User: The target is the NAD-binding D-isomer specific 2-hydroxyacid dehydrogenase (SerA, PHGDH) from Nitrososphaerota.

Target sequence: MGSELKGKYLGIVGLGNIGKRLGRLARALNMNIIGYDVTPIDDEFSKEVGLMKADLDTLLSSADYVSFHVPLLDSTRHMINAEKLKMMKNTARIINTARGGVIDEEALYNSLKEGSLAGAALDVFEVEPATGNKLITLPNFIATPHMGAQTKEAQLLAANIIAEKIIQILRGVL

Starting minibinder: SARAFLSLIDRLRSLLTEEQYRALRKLGEEELEAEEEMDEEEIEEFEEEMGALEPIFAFLVAN

The two are predicted to dock like this:
């Protein structure tokens, strides 16, 4: 529920245009924001949304939610490995809509199965399509459909489908 | 698109506080006004960015 987000920490990994838009959205949800980027984070943006700058390890250990907005590079492939996942609160959640391969999916599976991470949502995967991916079998995992729609009507329909799926899955917990 | 984002906000209204809903609607309406000033290339980039944000927003609010 949105009221439960007040005061929660959102970790944003990567603060390009998408990460900055997420920051403004998170402020509208009354969340606190921790940001990490390999390049300097814009001071005016940080002031606008009250962003706390941090290194990756501090971000992971502090966040209630983490979202990724980085390209896939040799340096970002499996940047979220088993060791990094263990730094996170066992109540924390991860979402990745950026690139498949940023999160080690075998490590993620183990963390979710063991209850070491509360939940995750991925829109991108190491191997696509994700139809055989064992993550999909987990009750605390959501695969969000890729938005392939090219018309405004199809985009509206896809957004509503995503919202309905997420609400239905998560109402079993609420 | 900005319209799709506003539609999602309204779809999720029952999961939002009044303060959150008002802030999100204001943000989405500002994006819609900005979208009206965009050329075709800017709109394409904007729609890609919004498509990445919508599932994140739904995930945060529903949890």
């Amino acid at each position: 529920m949105g009221s439960e987000l007040k005061g929660k920490y959102l970790g944003i990994v990567g603060l390009g245009n998408i990460g900055k838009r997420l920051g403004r959205l998170a402020r509208a949800l009354n969340m606190n924001i921790i940001g990490y980027d390999v390049t300097p984070i814009d001071d005016e943006f940080s002031k606008e949304v009250g962003l706390m700058k941090a290194d990756l390890d501090t971000l992971l250990s502090s966040a209630d939610y983490v979202s990724f907005h980085v390209p896939l590079l040799d340096s970002t492939r499996h940047m979220i490995n088993a060791e990094k996942l263990k730094m996170m609160k066992n109540t924390a959640r991860i979402i990745n809509t950026a690139r498949g391969g940023v999160i080690d999916e075998e490590a993620l599976y183990n963390s979710l199965k063991e209850g070491s991470l509360a939940g995750a949502a991925l829109d991108v995967f190491e191997v696509e399509p994700a139809t055989g991916n064992k993550l999909i079998t987990l009750p605390n995992f959501i695969a969000t459909p890729h938005m392939g729609a090219q018309t405004k009507e199809a985009q509206l329909l896809a957004a509503n489908i995503i919202a309905e799926k997420i609400i239905q899955i998560l109402r079993g917990v609420l | 698109s900005a319209r799709a984002f506003l539609s999602l906000i309204d779809r999720l209204r029952s999961l939002l506080t009044e303060e959150q809903y008002r802030a999100l609607r204001k943000l989405g309406e500002e994006e819609l006004e900005a979208e009206e000033e965009m050329d075709e290339e800017e709109i394409e980039e904007f729609e890609e960015e919004m498509g990445a944000l919508e599932p994140i927003f739904a995930f945060l609010v529903a949890n």

Every structure and outcome here is a prediction, with no measured affinity behind it.

The first candidate is E49Q. Glu49, in the binder's third helix, touches target Ile18 and forms a salt bridge with Arg21. What happens?

Model: It underperforms badly in silico. Gln49 still meets Ile18 and hydrogen-bonds to Arg21, but a neutral amide probably cannot substitute for the charge pair.

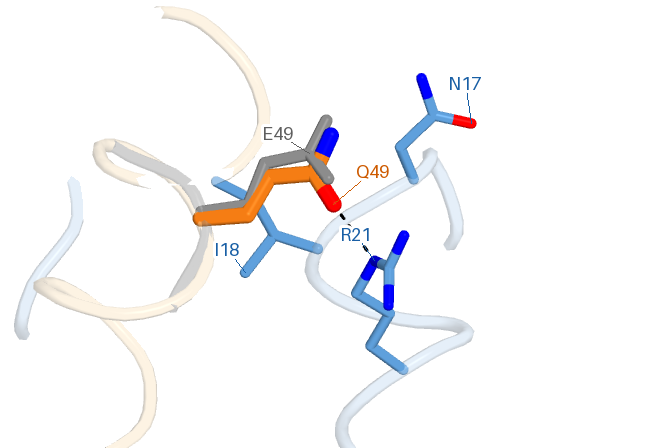
E49Q near target Asn17, Ile18 and Arg21, with the old side chain gray, the new orange and the target blue. Dashes in these pictures mark polar contacts in a single prediction; the text goes by what most predictions agree on, which may be fewer bonds.

User: What about I56R? Ile56, in the same helix, sits against target Leu22, Ile95 and Thr97.

Model: The predicted effect is strongly negative, and the binder cannot be placed reliably. A long, charged side chain likely fits poorly in this largely hydrophobic pocket.

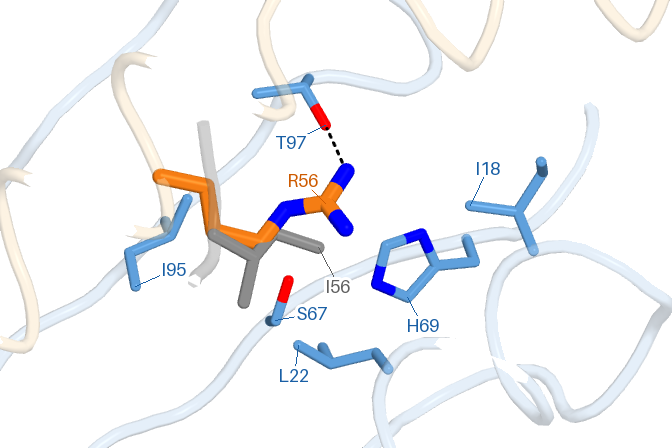
I56R with target Leu22, Ile95 and Thr97.

User: And L8A? Leu8, in the binder's first helix, contacts target Ala163.

Model: This candidate underperforms in silico. Ala8 makes no lasting target contact, and binder Arg11 loses its salt bridge to target Glu164. Leucine's bulk may help seat the helix.

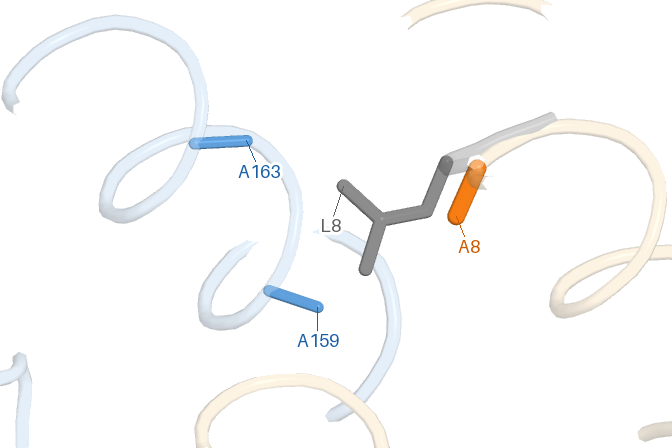
L8A beside target Ala159 and Ala163.

User: How does I56L fare at the pocket formed by target Leu22, Ile95 and Thr97?

Model: It falls far behind in silico, with no dependable binding arrangement. Leucine matches isoleucine in size and hydrophobicity, so the pocket seems to require isoleucine's branching pattern too.

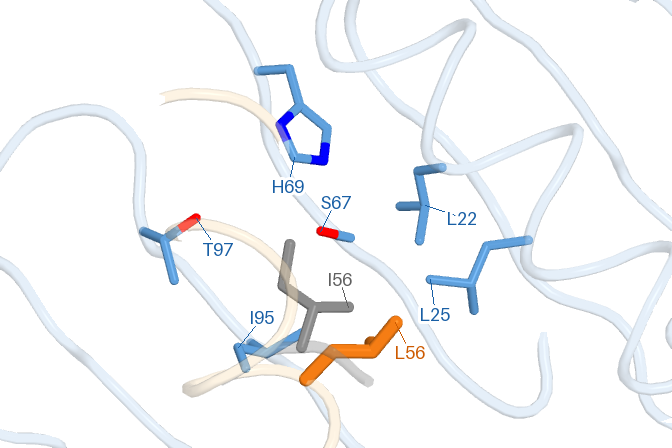
I56L overlaid on the earlier design's pose, near target Leu22, Ile95 and Thr97.

User: Next is A62S. Ala62, at the end of the third helix, touches target Ile166 and Leu170.

Model: The prediction is essentially unchanged, so the incumbent stays. Ser62 keeps both contacts, though binder Asn63 loses its hydrogen bond to target Arg93. Either small side chain appears to fit.

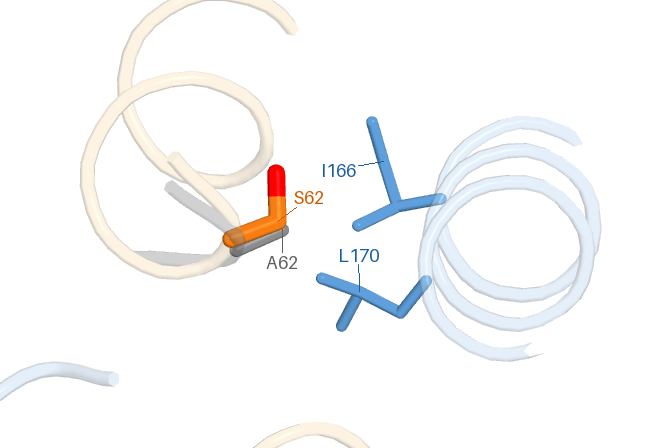
A62S beside target Ile166 and Leu170.

User: What about A52E+E54R, both in the third helix? Ala52 touches target Ile18 and hydrogen-bonds through its backbone to Thr97, while Glu54 grazes target Ala159.

Model: The pair outperforms in silico and becomes the incumbent. Glu52 keeps the backbone bond and lies against Thr97 instead of Ile18, and Arg54 rests on Ala159. Binder Ala58 also gains contact with target Ala163. Closer seating of the helix may help, but neither replacement can be credited alone.

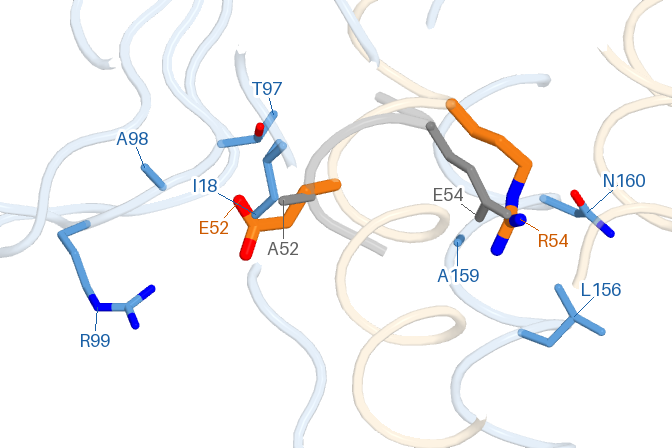
A52E+E54R with target Ile18, Thr97 and Ala159.

User: Then E45N+L60Y, in that same helix? Glu45 brushes target Asn17, and Leu60 nestles against target Met31 and Tyr65.

Model: The predicted effect is heavily negative, and no trustworthy complex emerges. Tyrosine may be too bulky for the space leucine fills, although Asn45 could contribute.

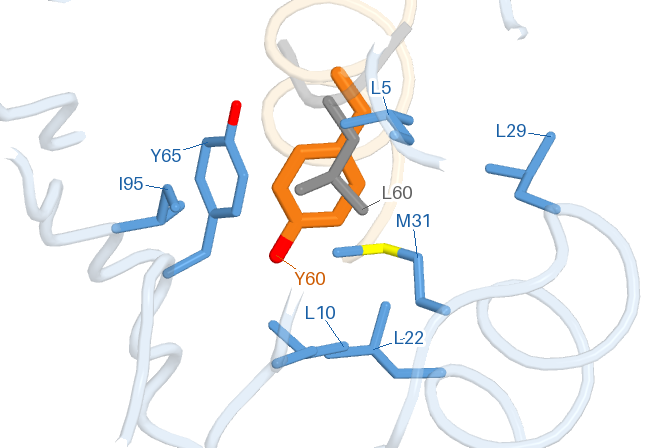
L60Y with target Met31 and Tyr65.

User: How about L15W+E45Y? Leu15, in the first helix, touches target Met1 and shares a backbone hydrogen bond with Gly2. Glu45 only skims target Asn17.

Model: It underperforms by a wide margin in silico. Trp15 keeps those contacts and adds target Ile167 and Arg171, Tyr45 remains marginal, and binder Phe57 loses target Leu25. These contacts do not explain so large a drop.

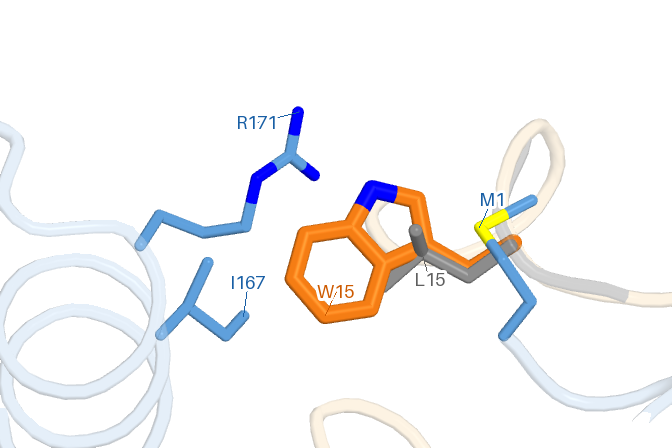
L15W near target Met1, Ile167 and Arg171.

User: And A23G+R54E? Ala23, in the second helix, contacts target Ala28, and Arg54 lies on target Ala159.

Model: The predicted effect is neutral, and neither is kept. Gly23 hardly reaches Ala28, Glu54 skims target Met147 and Ala159, and binder Glu52 picks up target Ile18. This hints that Arg54 is dispensable, though the accompanying replacement clouds the comparison.

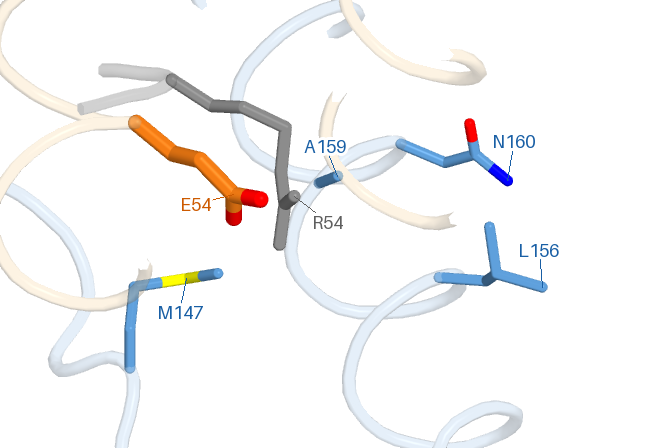
R54E near target Met147 and Ala159.

User: What does L12D+R54I do? Leu12, in the first helix, touches target Ile167, and Arg54 meets target Ala159.

Model: It sharply underperforms in silico, leaving the binder's position uncertain. Aspartate against a hydrophobic neighbor is plausibly costly, but Ile54 may share the blame.

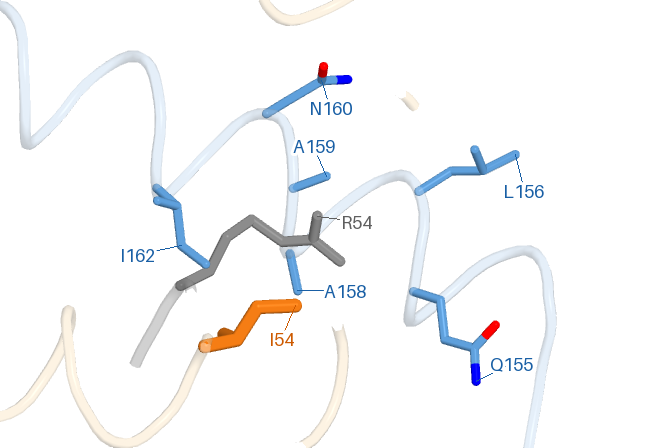
R54I near target Leu156, Ala159 and Ile162.

User: Next is A58V. Ala58, in the third helix, contacts target Ala163.

Model: The predicted effect is positive, making this the incumbent. Val58 keeps Ala163 and also reaches target Ile166, although binder Leu8 loses Ala163. The extra methyl groups probably fill spare hydrophobic space along this target helix.

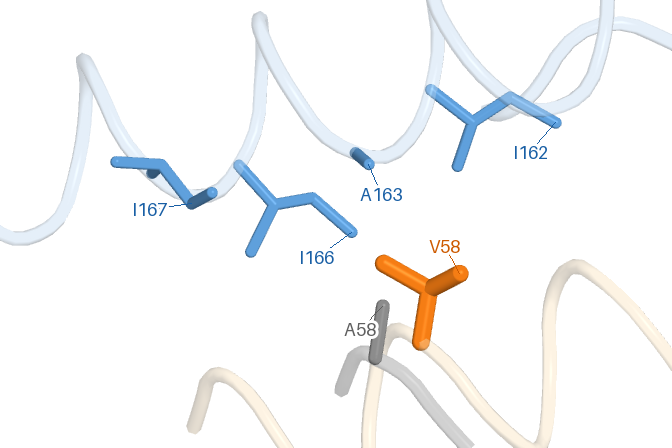
A58V beside target Ala163 and Ile166.

User: What about L15H+L60A? Leu15 touches target Met1 and Ile167, with a backbone bond to Gly2. Leu60 lies against target Met31 and Tyr65.

Model: In silico it underperforms severely, with no convincing docking. One leucine becomes more polar and the other shrinks, so lost hydrophobic packing at either site could be responsible.

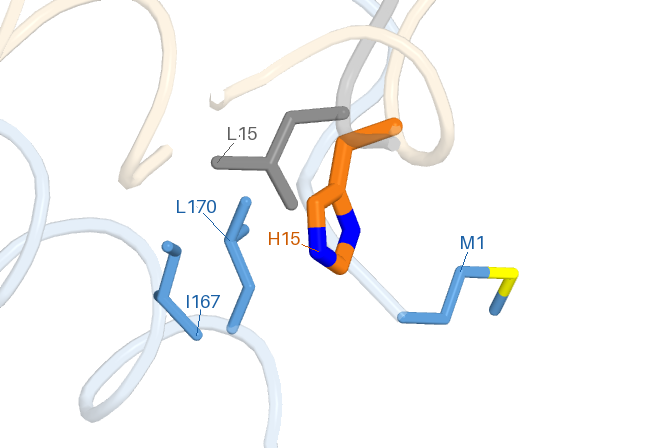
L15H near target Met1, Ile167 and Leu170.

User: And R54K+V61M? Here Arg54 only grazes target Gln155 and Ala159. Val61, late in the third helix, touches target Leu29 and shares a backbone hydrogen bond with Met1.

Model: A large negative effect is predicted. Lys54 has no stable target partner, and Met61 trades both of valine's interactions for contact with target Gly2. The longer methionine may unsettle this end of the helix, though its effect is not isolated.

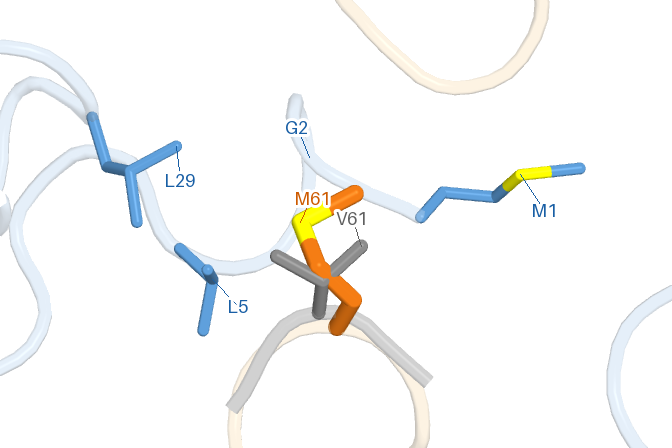
V61M near target Met1, Gly2 and Leu29.

User: How does I43R+F59Y fare? Both sit in the third helix. Ile43 has no consistent target contact, while Phe59 meets target Tyr65, Arg93, Ile95, Ala121 and Ile142.

Model: It outperforms in silico and takes over as the incumbent. Tyr59 gives up Tyr65, adds target Ala120 and Leu170, and hydrogen-bonds to the Ala120 backbone. Binder Ala62 gains a backbone bond to target Arg171, while Arg43 stays off the interface. Tyrosine's hydroxyl offers a plausible explanation, but the pairing leaves the credit open.

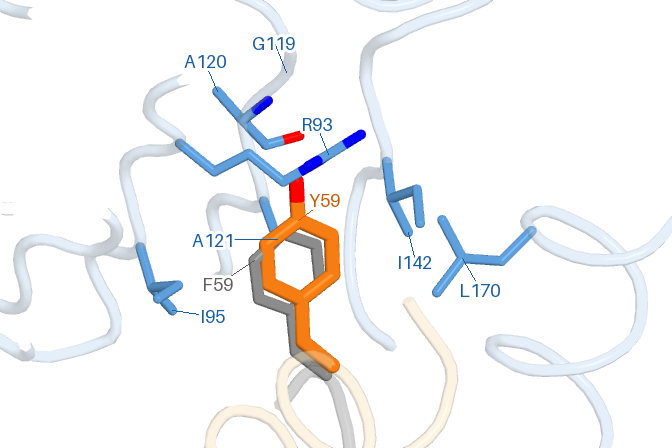
F59Y with target Arg93, Ile95, Ala120, Ala121 and Ile142.

User: Then A4L? Ala4, early in the first helix, touches target Gln155 and Leu156.

Model: It ties with the incumbent in silico and is not adopted. Leu4 meets the same residues, suggesting room for bulk but little reward for it.

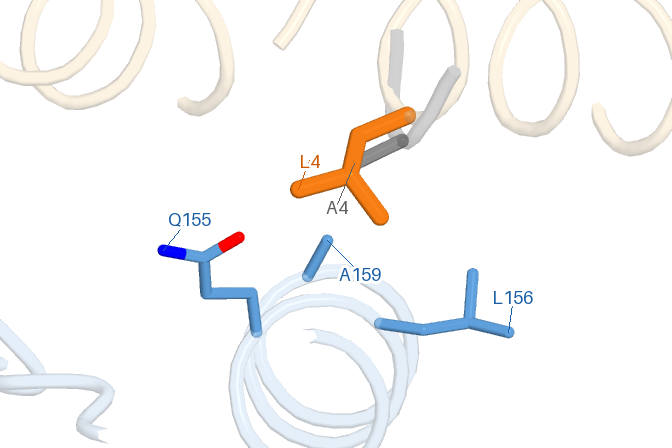
A4L beside target Gln155 and Leu156.

User: What about F5L+F57L? Phe5, in the first helix, contacts target Leu25, and Phe57, in the third, contacts Leu25 and Leu29.

Model: Little changes in the predicted outcome, and the incumbent stands. Leu5 no longer holds a target contact, and Leu57 just brushes Leu29. These aromatic contacts appear less important than they look.

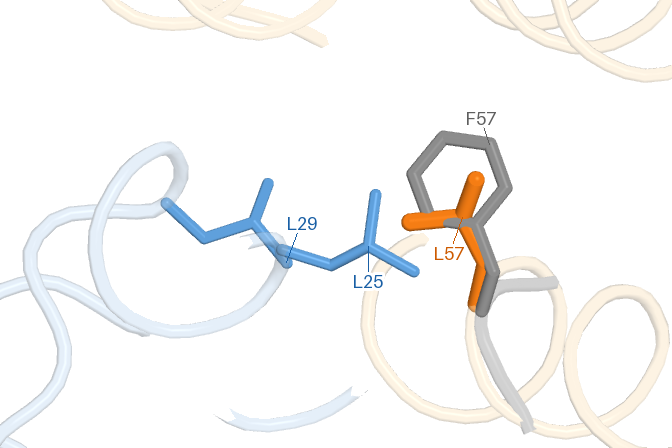
F57L near target Leu25 and Leu29.

User: And L12D+N63Q? Leu12 touches target Ile167. Asn63, the binder's C-terminal residue, contacts target Arg93 and Leu170, hydrogen-bonds to Arg93 and shares a backbone bond with Met1.

Model: The predicted effect is negative. Asp12 scarcely reaches Ile167. Gln63 keeps its hydrogen bonds but swaps Leu170 for target Tyr65, and binder Tyr59 now bonds to Arg93 instead of Ala120. Both Asp12 candidates lose ground, which suggests a hydrophobic preference there, though neither isolates it.

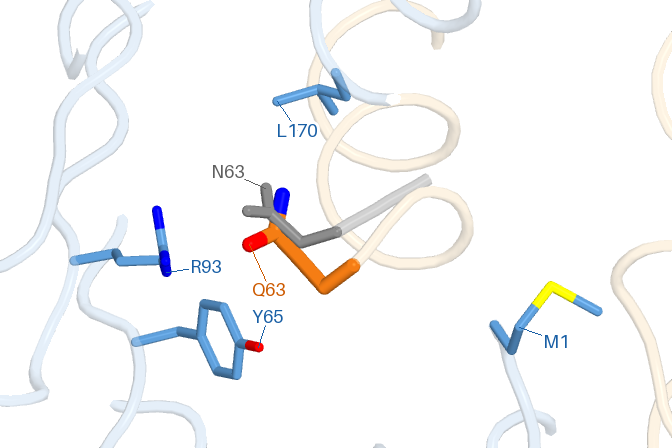
N63Q near target Met1, Tyr65, Arg93 and Leu170.

User: How about Q20T+Y59M? Gln20, in the second helix, touches target Gly2 and Leu29 and hydrogen-bonds to their backbones. Tyr59 lies among target Arg93, Ile95, Ala120, Ala121, Ile142 and Leu170, bonding to the Ala120 backbone.

Model: This one trails far behind in silico, and its placement is unreliable. Threonine is probably too short for glutamine's bonds, and methionine lacks both ring and hydroxyl. Either loss could matter.

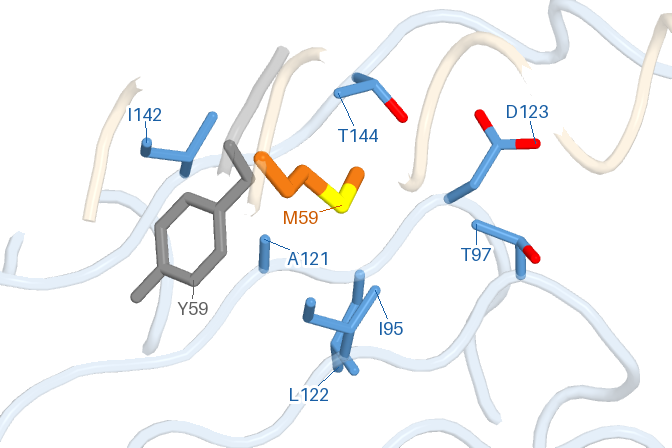
Y59M near target Ile95, Ala121 and Ile142.

User: What does E49Y do? Glu49 touches target Ile18 and pairs with Arg21.

Model: It underperforms greatly in silico. Tyr49 contacts target Asn17 and Ile18, but the salt bridge is gone. As with glutamine, losing the negative charge is the likely cause.

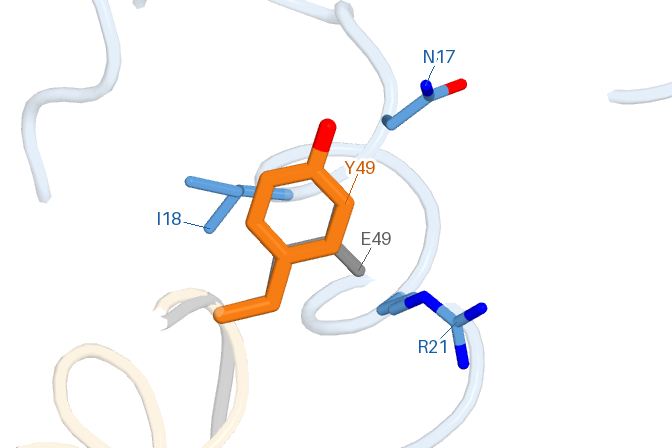
E49Y near target Asn17, Ile18 and Arg21.

User: Which design is best overall?

Model: The one carrying I43R+A52E+E54R+A58V+F59Y, which far outperforms the starting binder in silico and has a confidently predicted interface.

Final sequence: SARAFLSLIDRLRSLLTEEQYRALRKLGEEELEAEEEMDEEEREEFEEEMGELRPIFVYLVAN

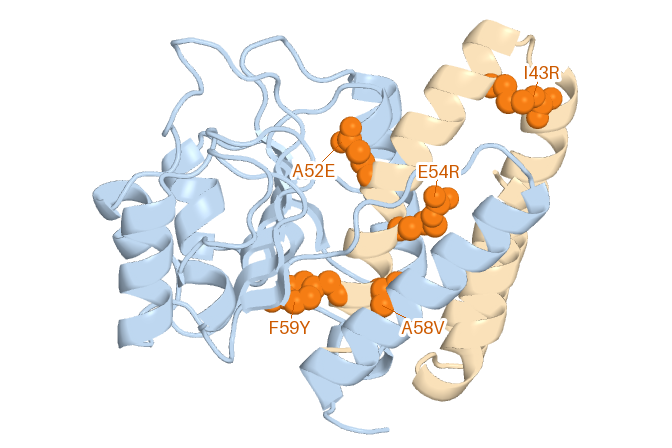
The whole final complex, with the target pale blue, the binder pale orange and side chains that differ from the start as orange spheres.

User: So what does this target want from a binder?

Model: The predictions favor a third helix that combines a charge pair with closely fitted hydrophobic side chains. Single replacements give the clearest evidence: glutamate at binder position 49 for target Arg21, isoleucine at 56 for the pocket by target Leu22 and Ile95, and valine at 58 against target Ala163 and Ile166. Leucine also beats alanine at 8, though its direct contact fades in later designs.

Paired replacements more tentatively favor binder Glu52 by target Thr97, and Tyr59 bonding to the target Ala120 backbone. They also support keeping the binder's Leu12, Leu15, Leu60 and Val61 as hydrophobic contacts, and Gln20 for its hydrogen bonds to the target backbone. Binder positions 4, 5, 23, 57 and 62 tolerate the changes tried.

The predictions argue against neutralizing position 49, charging or even reshaping 56, and shrinking 8. Added bulk appears useful only where there is a gap to fill.